# Fitting a helical minibinder to TnpV

How can two helices cover a surface where greasy side chains lie among both acids and bases? Burying the first is favorable, but the charged groups need partners in exchange for the water they lose. A 69-residue minibinder faces this problem on the TnpV protein from Oscillospiraceae.

Target sequence: MNENRNFNEDFEIEQAGPEDVGCDLFEYELTPEGTYVPKIAYTSDPEEEKLLKKPIRKWGKAWMKWMKANCDWLIEVLIMECRWQIIPREVDIEAEERFDELDEIYRKTHPRPTEFNELRRWEKERLMTIENQVMEEIVYKRRE

Starting binder: NLEELRKEFYRIIKDLYYKIDEEFHELVQEGGFSEEEKEIFFEALKEIREALRKIRKEFDKLLEELEKQ

All complexes here are modeled, and all binding outcomes are predicted from them rather than measured. Each variant edits the running best, which is initially the starting binder.

## The middle of helix 1 and the end of helix 2

What does reversing a charge with D21K do? The starting binder has no reliable pose, so its D21 has no assignable contacts. The variant is predicted to bind more tightly and becomes the running best. K21 only grazes target D24, L25 and F26. Removing an acid near D24 may help, but such faint contacts explain little.

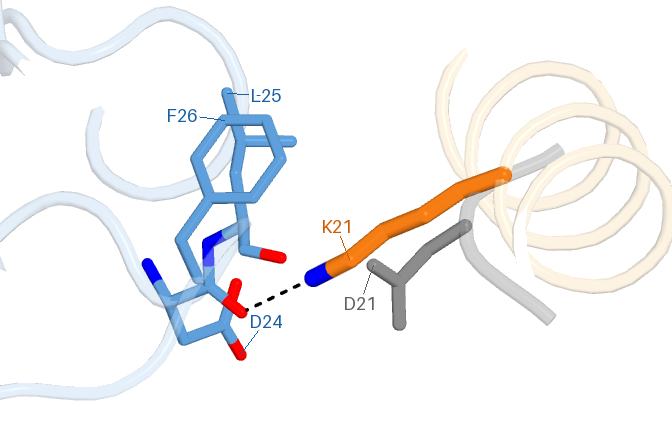
D21K beside target D24, L25 and F26, with the old side chain gray, the new one orange and target residues blue. In every panel, a dashed line is a polar contact in that particular model; the description keeps to bonds found in a majority of the models.

How does Y17M + K21F fare, replacing that lysine and a tyrosine resting on target M80? It is predicted to bind more weakly and is dropped. The pose shifts, with M17 against target M80 and E81, and F21 against F26 and M80. Binder R6 ends up near target R142, a possible source of repulsion.

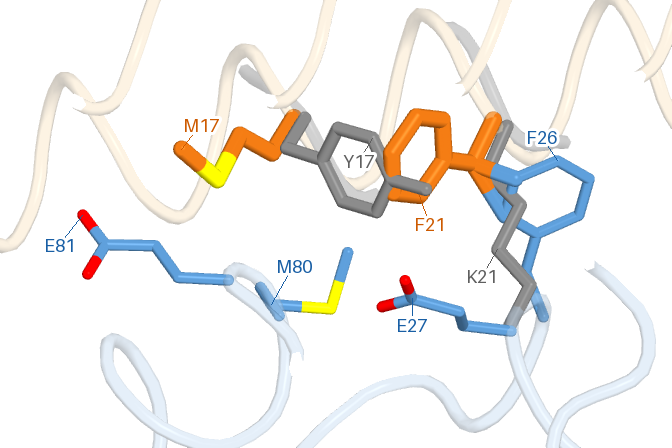
Y17M + K21F with target F26, E27, M80 and E81, the old binder overlaid on the new pose.

What about H25E + D60R, where H25 has no steady partner and D60 lies near another acid, target E144? The pair is expected to enhance affinity and is carried forward. E25 lies against target F26, while R60 hydrogen-bonds to the E144 backbone. Binder R6 and Y10 also engage E144, though binder K57 loses its salt bridge there. Relief of repulsion is plausible, but neither edit is tested alone.

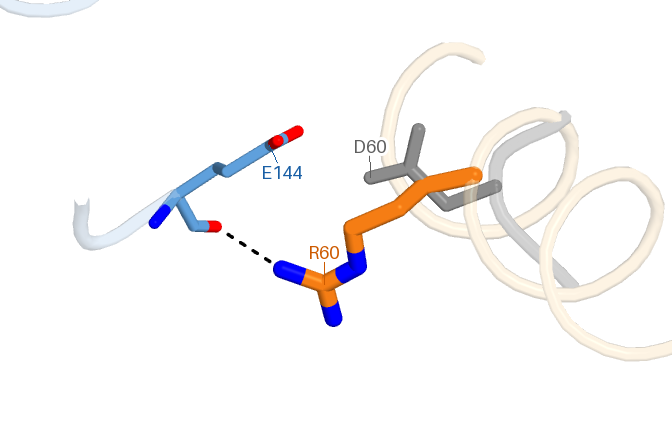
D60R with target E144, the old binder overlaid on the new pose.

## Helix 2 along the target's strands and helix

What follows from Y18H + R49Q? Y18 touches target D24 and M80, and R49 stretches across target M80, E81 and C82. The result is a predicted loss, so both originals stay. H18 hydrogen-bonds to target E76 and Q49 to the M80 backbone. These bonds may not repay the packing that the larger side chains provide.

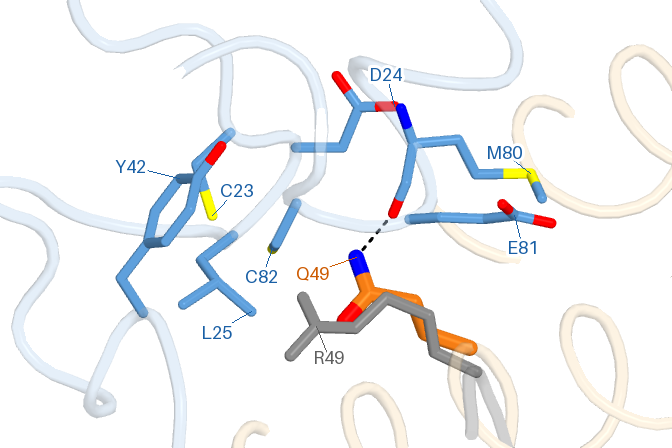
R49Q with target C23, D24, L25, Y42, M80, E81 and C82.

How does the complex respond to F42Y + R56A? F42 sits against target F26 and I40, while R56 covers target V77 and forms salt bridges with E81 and E144. The variant is far less likely to bind, by the model, and is discarded. No reliable pose remains. Losing the arginine's two bridges is a likely cause, though this pair cannot separate the edits.

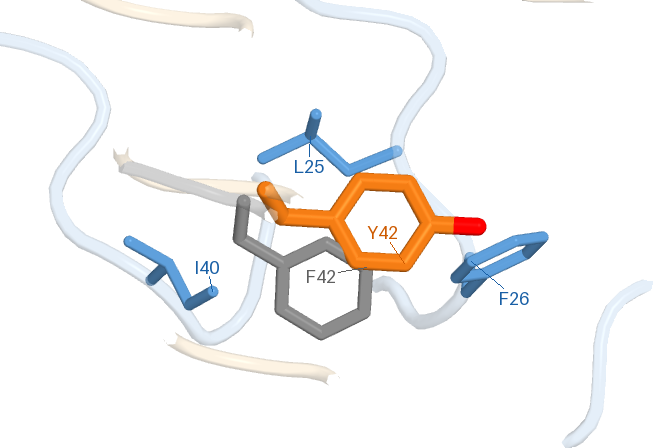
F42Y with target L25, F26 and I40, the variant overlaid on the earlier pose.

What does R49M do to the arginine's footing on target M80, E81 and C82? It is predicted to destabilize the complex greatly, so R49 stays. In a shifted pose, M49 meets target F26 and I40 instead, and binder R53 loses its salt bridge to target E81. Arginine's reach and polar tip may together hold helix 2 in register.

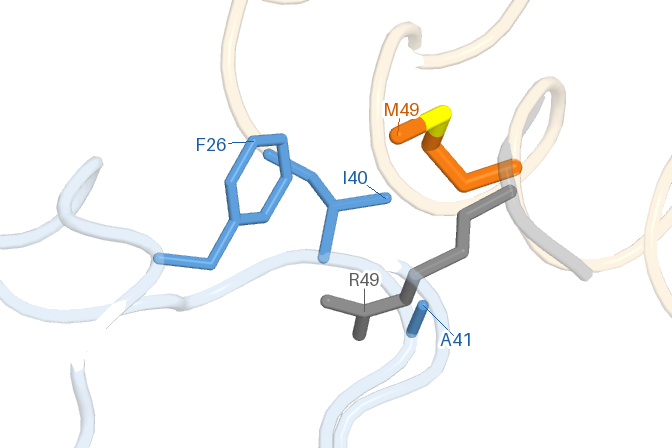
R49M with target F26, I40 and A41, the old binder overlaid on the new pose.

Does K46R matter, given that K46 hydrogen-bonds to target S44? Predicted binding is essentially unchanged, and the lysine is retained. R46 leans on target I40, and binder R49 gains a hydrogen bond to the backbone of target A41. The exchange appears roughly even.

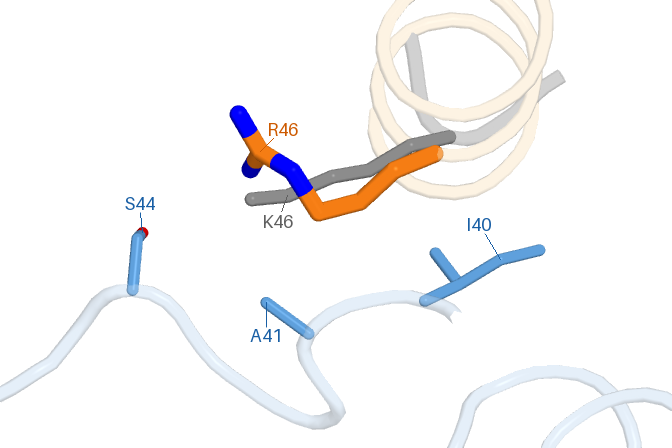
K46R with target I40, A41 and S44.

## The two ends of the interface and the face of helix 1

What comes of R6E + F42Y? R6 bridges to target E144 but sits near the positive R142, and F42 touches target F26 and I40. The variant is predicted to stabilize the complex and becomes the running best. As the pose shifts, E6 meets target W73 and pairs with R142, though it lies near E144. Binder Y42 hydrogen-bonds to target E29 and rests on K39 and I40. Binder K21 and E25 gain salt bridges to target E27 and K39, respectively. Better polar matching at both ends probably contributes, and the tyrosine's presence here points to R56A as the earlier problem.

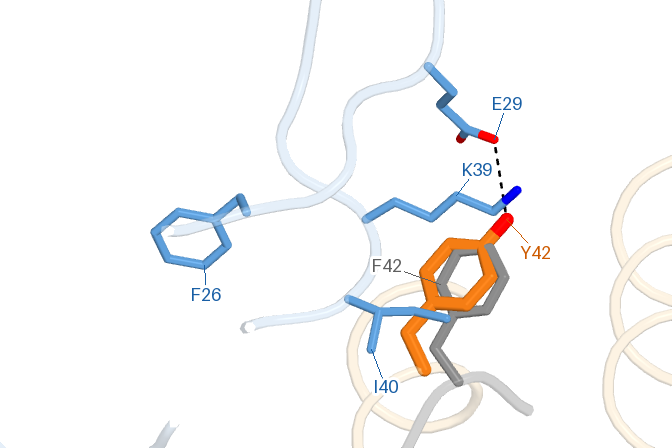
F42Y with target F26, E29, K39 and I40.

What happens with K14L, whose lysine touches target M80 and forms a salt bridge with E76? Expected affinity stays about level, and the edit is not kept. L14 contacts target E76, V77 and M80, while binder R11 takes over the bridge. This may offset the loss of binder K21's contacts with target E27 and I40.

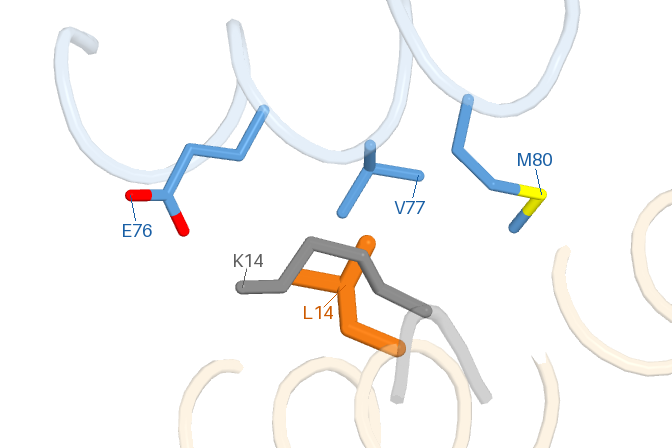
K14L with target E76, V77 and M80.

How does Y10N fare, replacing a ring that lies across target W73, L74 and V77? It is expected to reduce affinity, so Y10 remains. N10 scarcely reaches those three residues, suggesting that a short polar side chain cannot cover this hydrophobic patch.

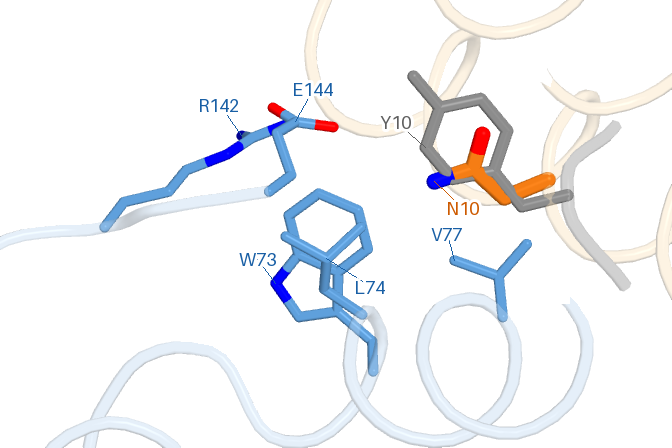
Y10N with target W73, L74, V77, R142 and E144.

What is the effect of E6R + R60G, when E6 pairs with target R142 and R60 with target E144? The variant is predicted to bind more weakly and is set aside. R6 touches target W73 but faces the like charge of R142, and G60 has no steady contact. Both lost bridges may matter, as may glycine's tendency to loosen helices.

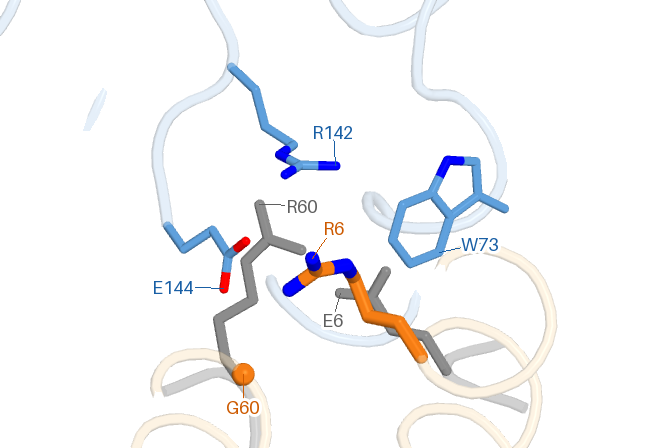
E6R + R60G with target W73, R142 and E144.

Where does Y42F + K57H lead? Binder Y42 hydrogen-bonds to target E29 and touches K39 and I40, while K57 only brushes target E144. The outcome is a predicted loss, and neither edit is kept. H57 settles against E144, but F42 retains only I40, and the salt bridges from binder K21 and E25 disappear. The tyrosine hydroxyl may help organize this end, although K57H could share the blame.

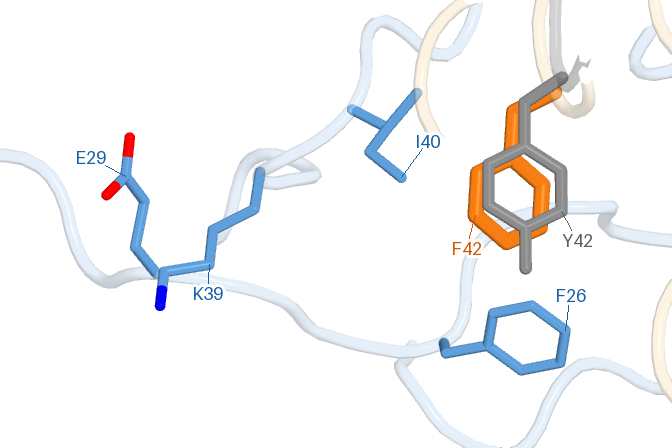
Y42F with target F26, E29, K39 and I40.

## Around target E81 and E144

What does R53H change? R53 forms a salt bridge with target E81, lies against the like-charged R83 and hydrogen-bonds to the E144 backbone. The variant is less likely to bind, by the model, and is dropped. H53 still touches R83 and hydrogen-bonds to E81, but the bridge and backbone bond are gone. Histidine is probably too short and too weakly charged to replace them.

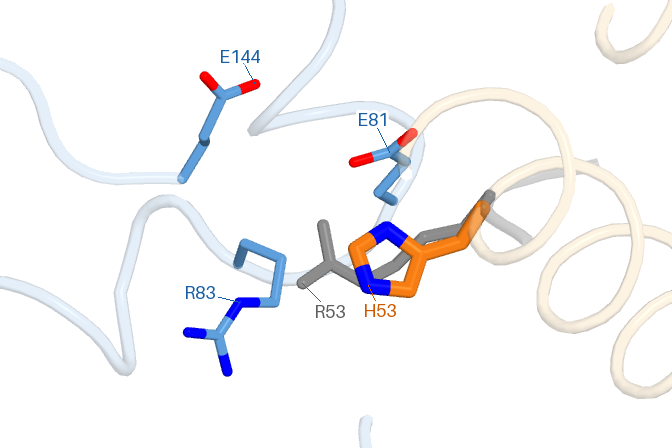
R53H with target E81, R83 and E144.

How does E6I + R56A turn out, with E6 contacting target W73 and R142, and R56 contacting target V77, E81 and E144? It brings a large predicted loss and is rejected. The model cannot place the binder reliably. Both edits remove salt bridges, but the same collapse in both R56A variants casts suspicion on that edit.

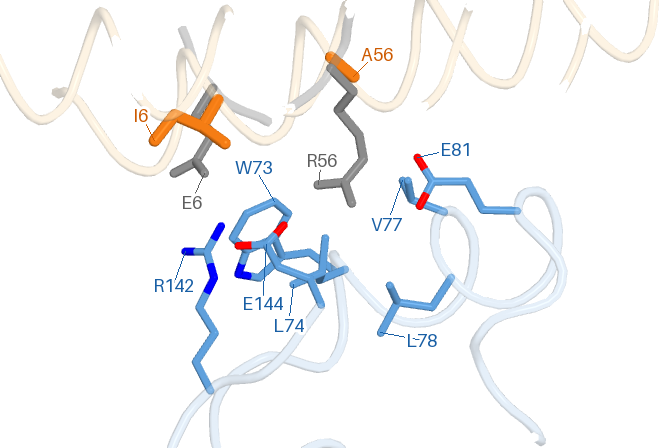
E6I + R56A with target W73, L74, V77, L78, E81, R142 and E144, the variant overlaid on the earlier pose.

What does R56D do alone, reversing the charge that pairs with target E81 and E144? It is expected to reduce affinity sharply, so R56 stays. Again no dependable pose emerges. This edit isolates position 56, where aspartate would presumably repel the two acids that arginine joins.

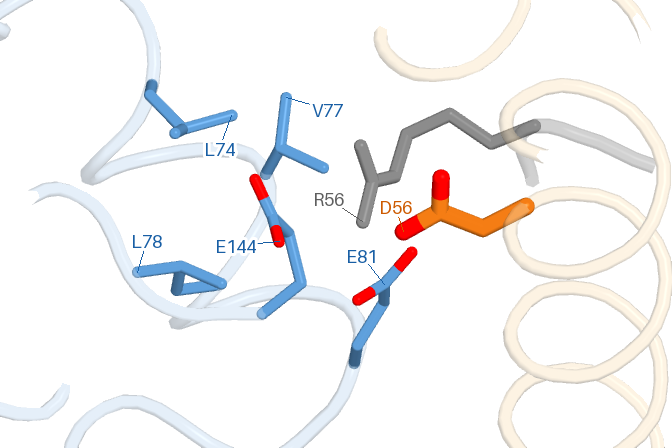
R56D with target L74, V77, L78, E81 and E144, the variant overlaid on the earlier pose.

What about E6W + R53Y, putting aromatic rings in place of salt bridges to target R142 and E81? The variant is predicted to bind far more weakly and is not kept. W6 rests on R142, and Y53 on target E81 and R83. Packing seems a poor substitute for charge pairing here, though each edit's share is unknown.

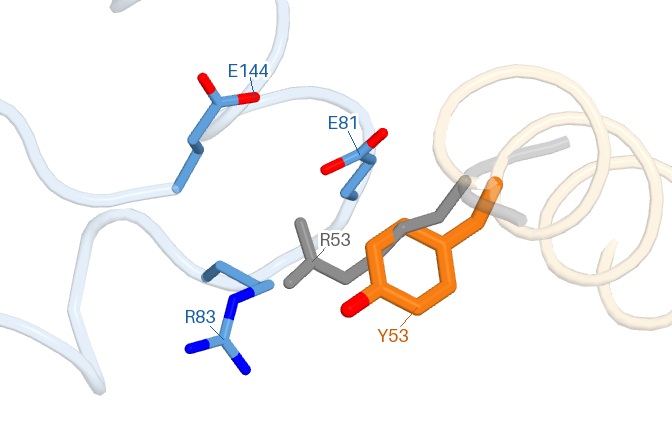
R53Y with target E81, R83 and E144.

## The whole interface

The overall best design carries R6E + D21K + H25E + F42Y + D60R. It has a confidently modeled interface and is predicted to bind far more tightly than the start.

Final binder: NLEELEKEFYRIIKDLYYKIKEEFEELVQEGGFSEEEKEIFYEALKEIREALRKIRKEFRKLLEELEKQ

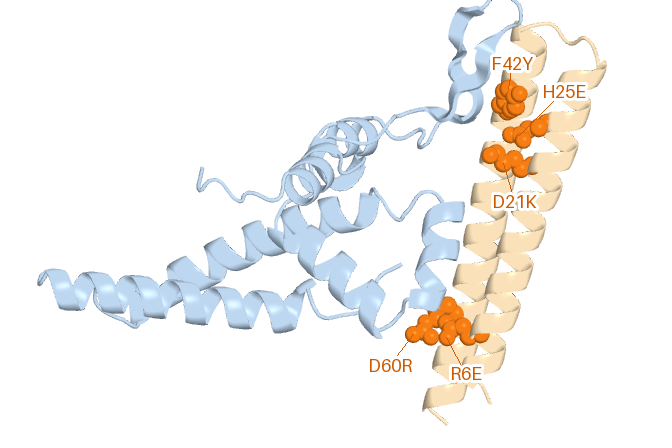
The final complex, with the target pale blue, the binder pale orange and side chains that differ from the start as orange spheres.

The predictions favor arginines at binder positions 49, 53 and 56, each supported by a single-edit variant. Together they cover target V77, M80 and E81 and supply positive charge to E81 and E144. A large ring at binder position 10 suits the patch of target W73, L74 and V77.

Around this core, the predictions favor lysine over aspartate at binder position 21. Paired edits give less certain support for an acid at 6 facing target R142, an acid at 25 facing target K39, tyrosine at 42 reaching target E29, and arginine at 60 beside target E144. Binder position 14 tolerates leucine, and 46 tolerates arginine.

By the model, the things to avoid are shrinking the ring at position 10, placing an acid between target E81 and E144, and trading the central arginines for shorter or uncharged side chains.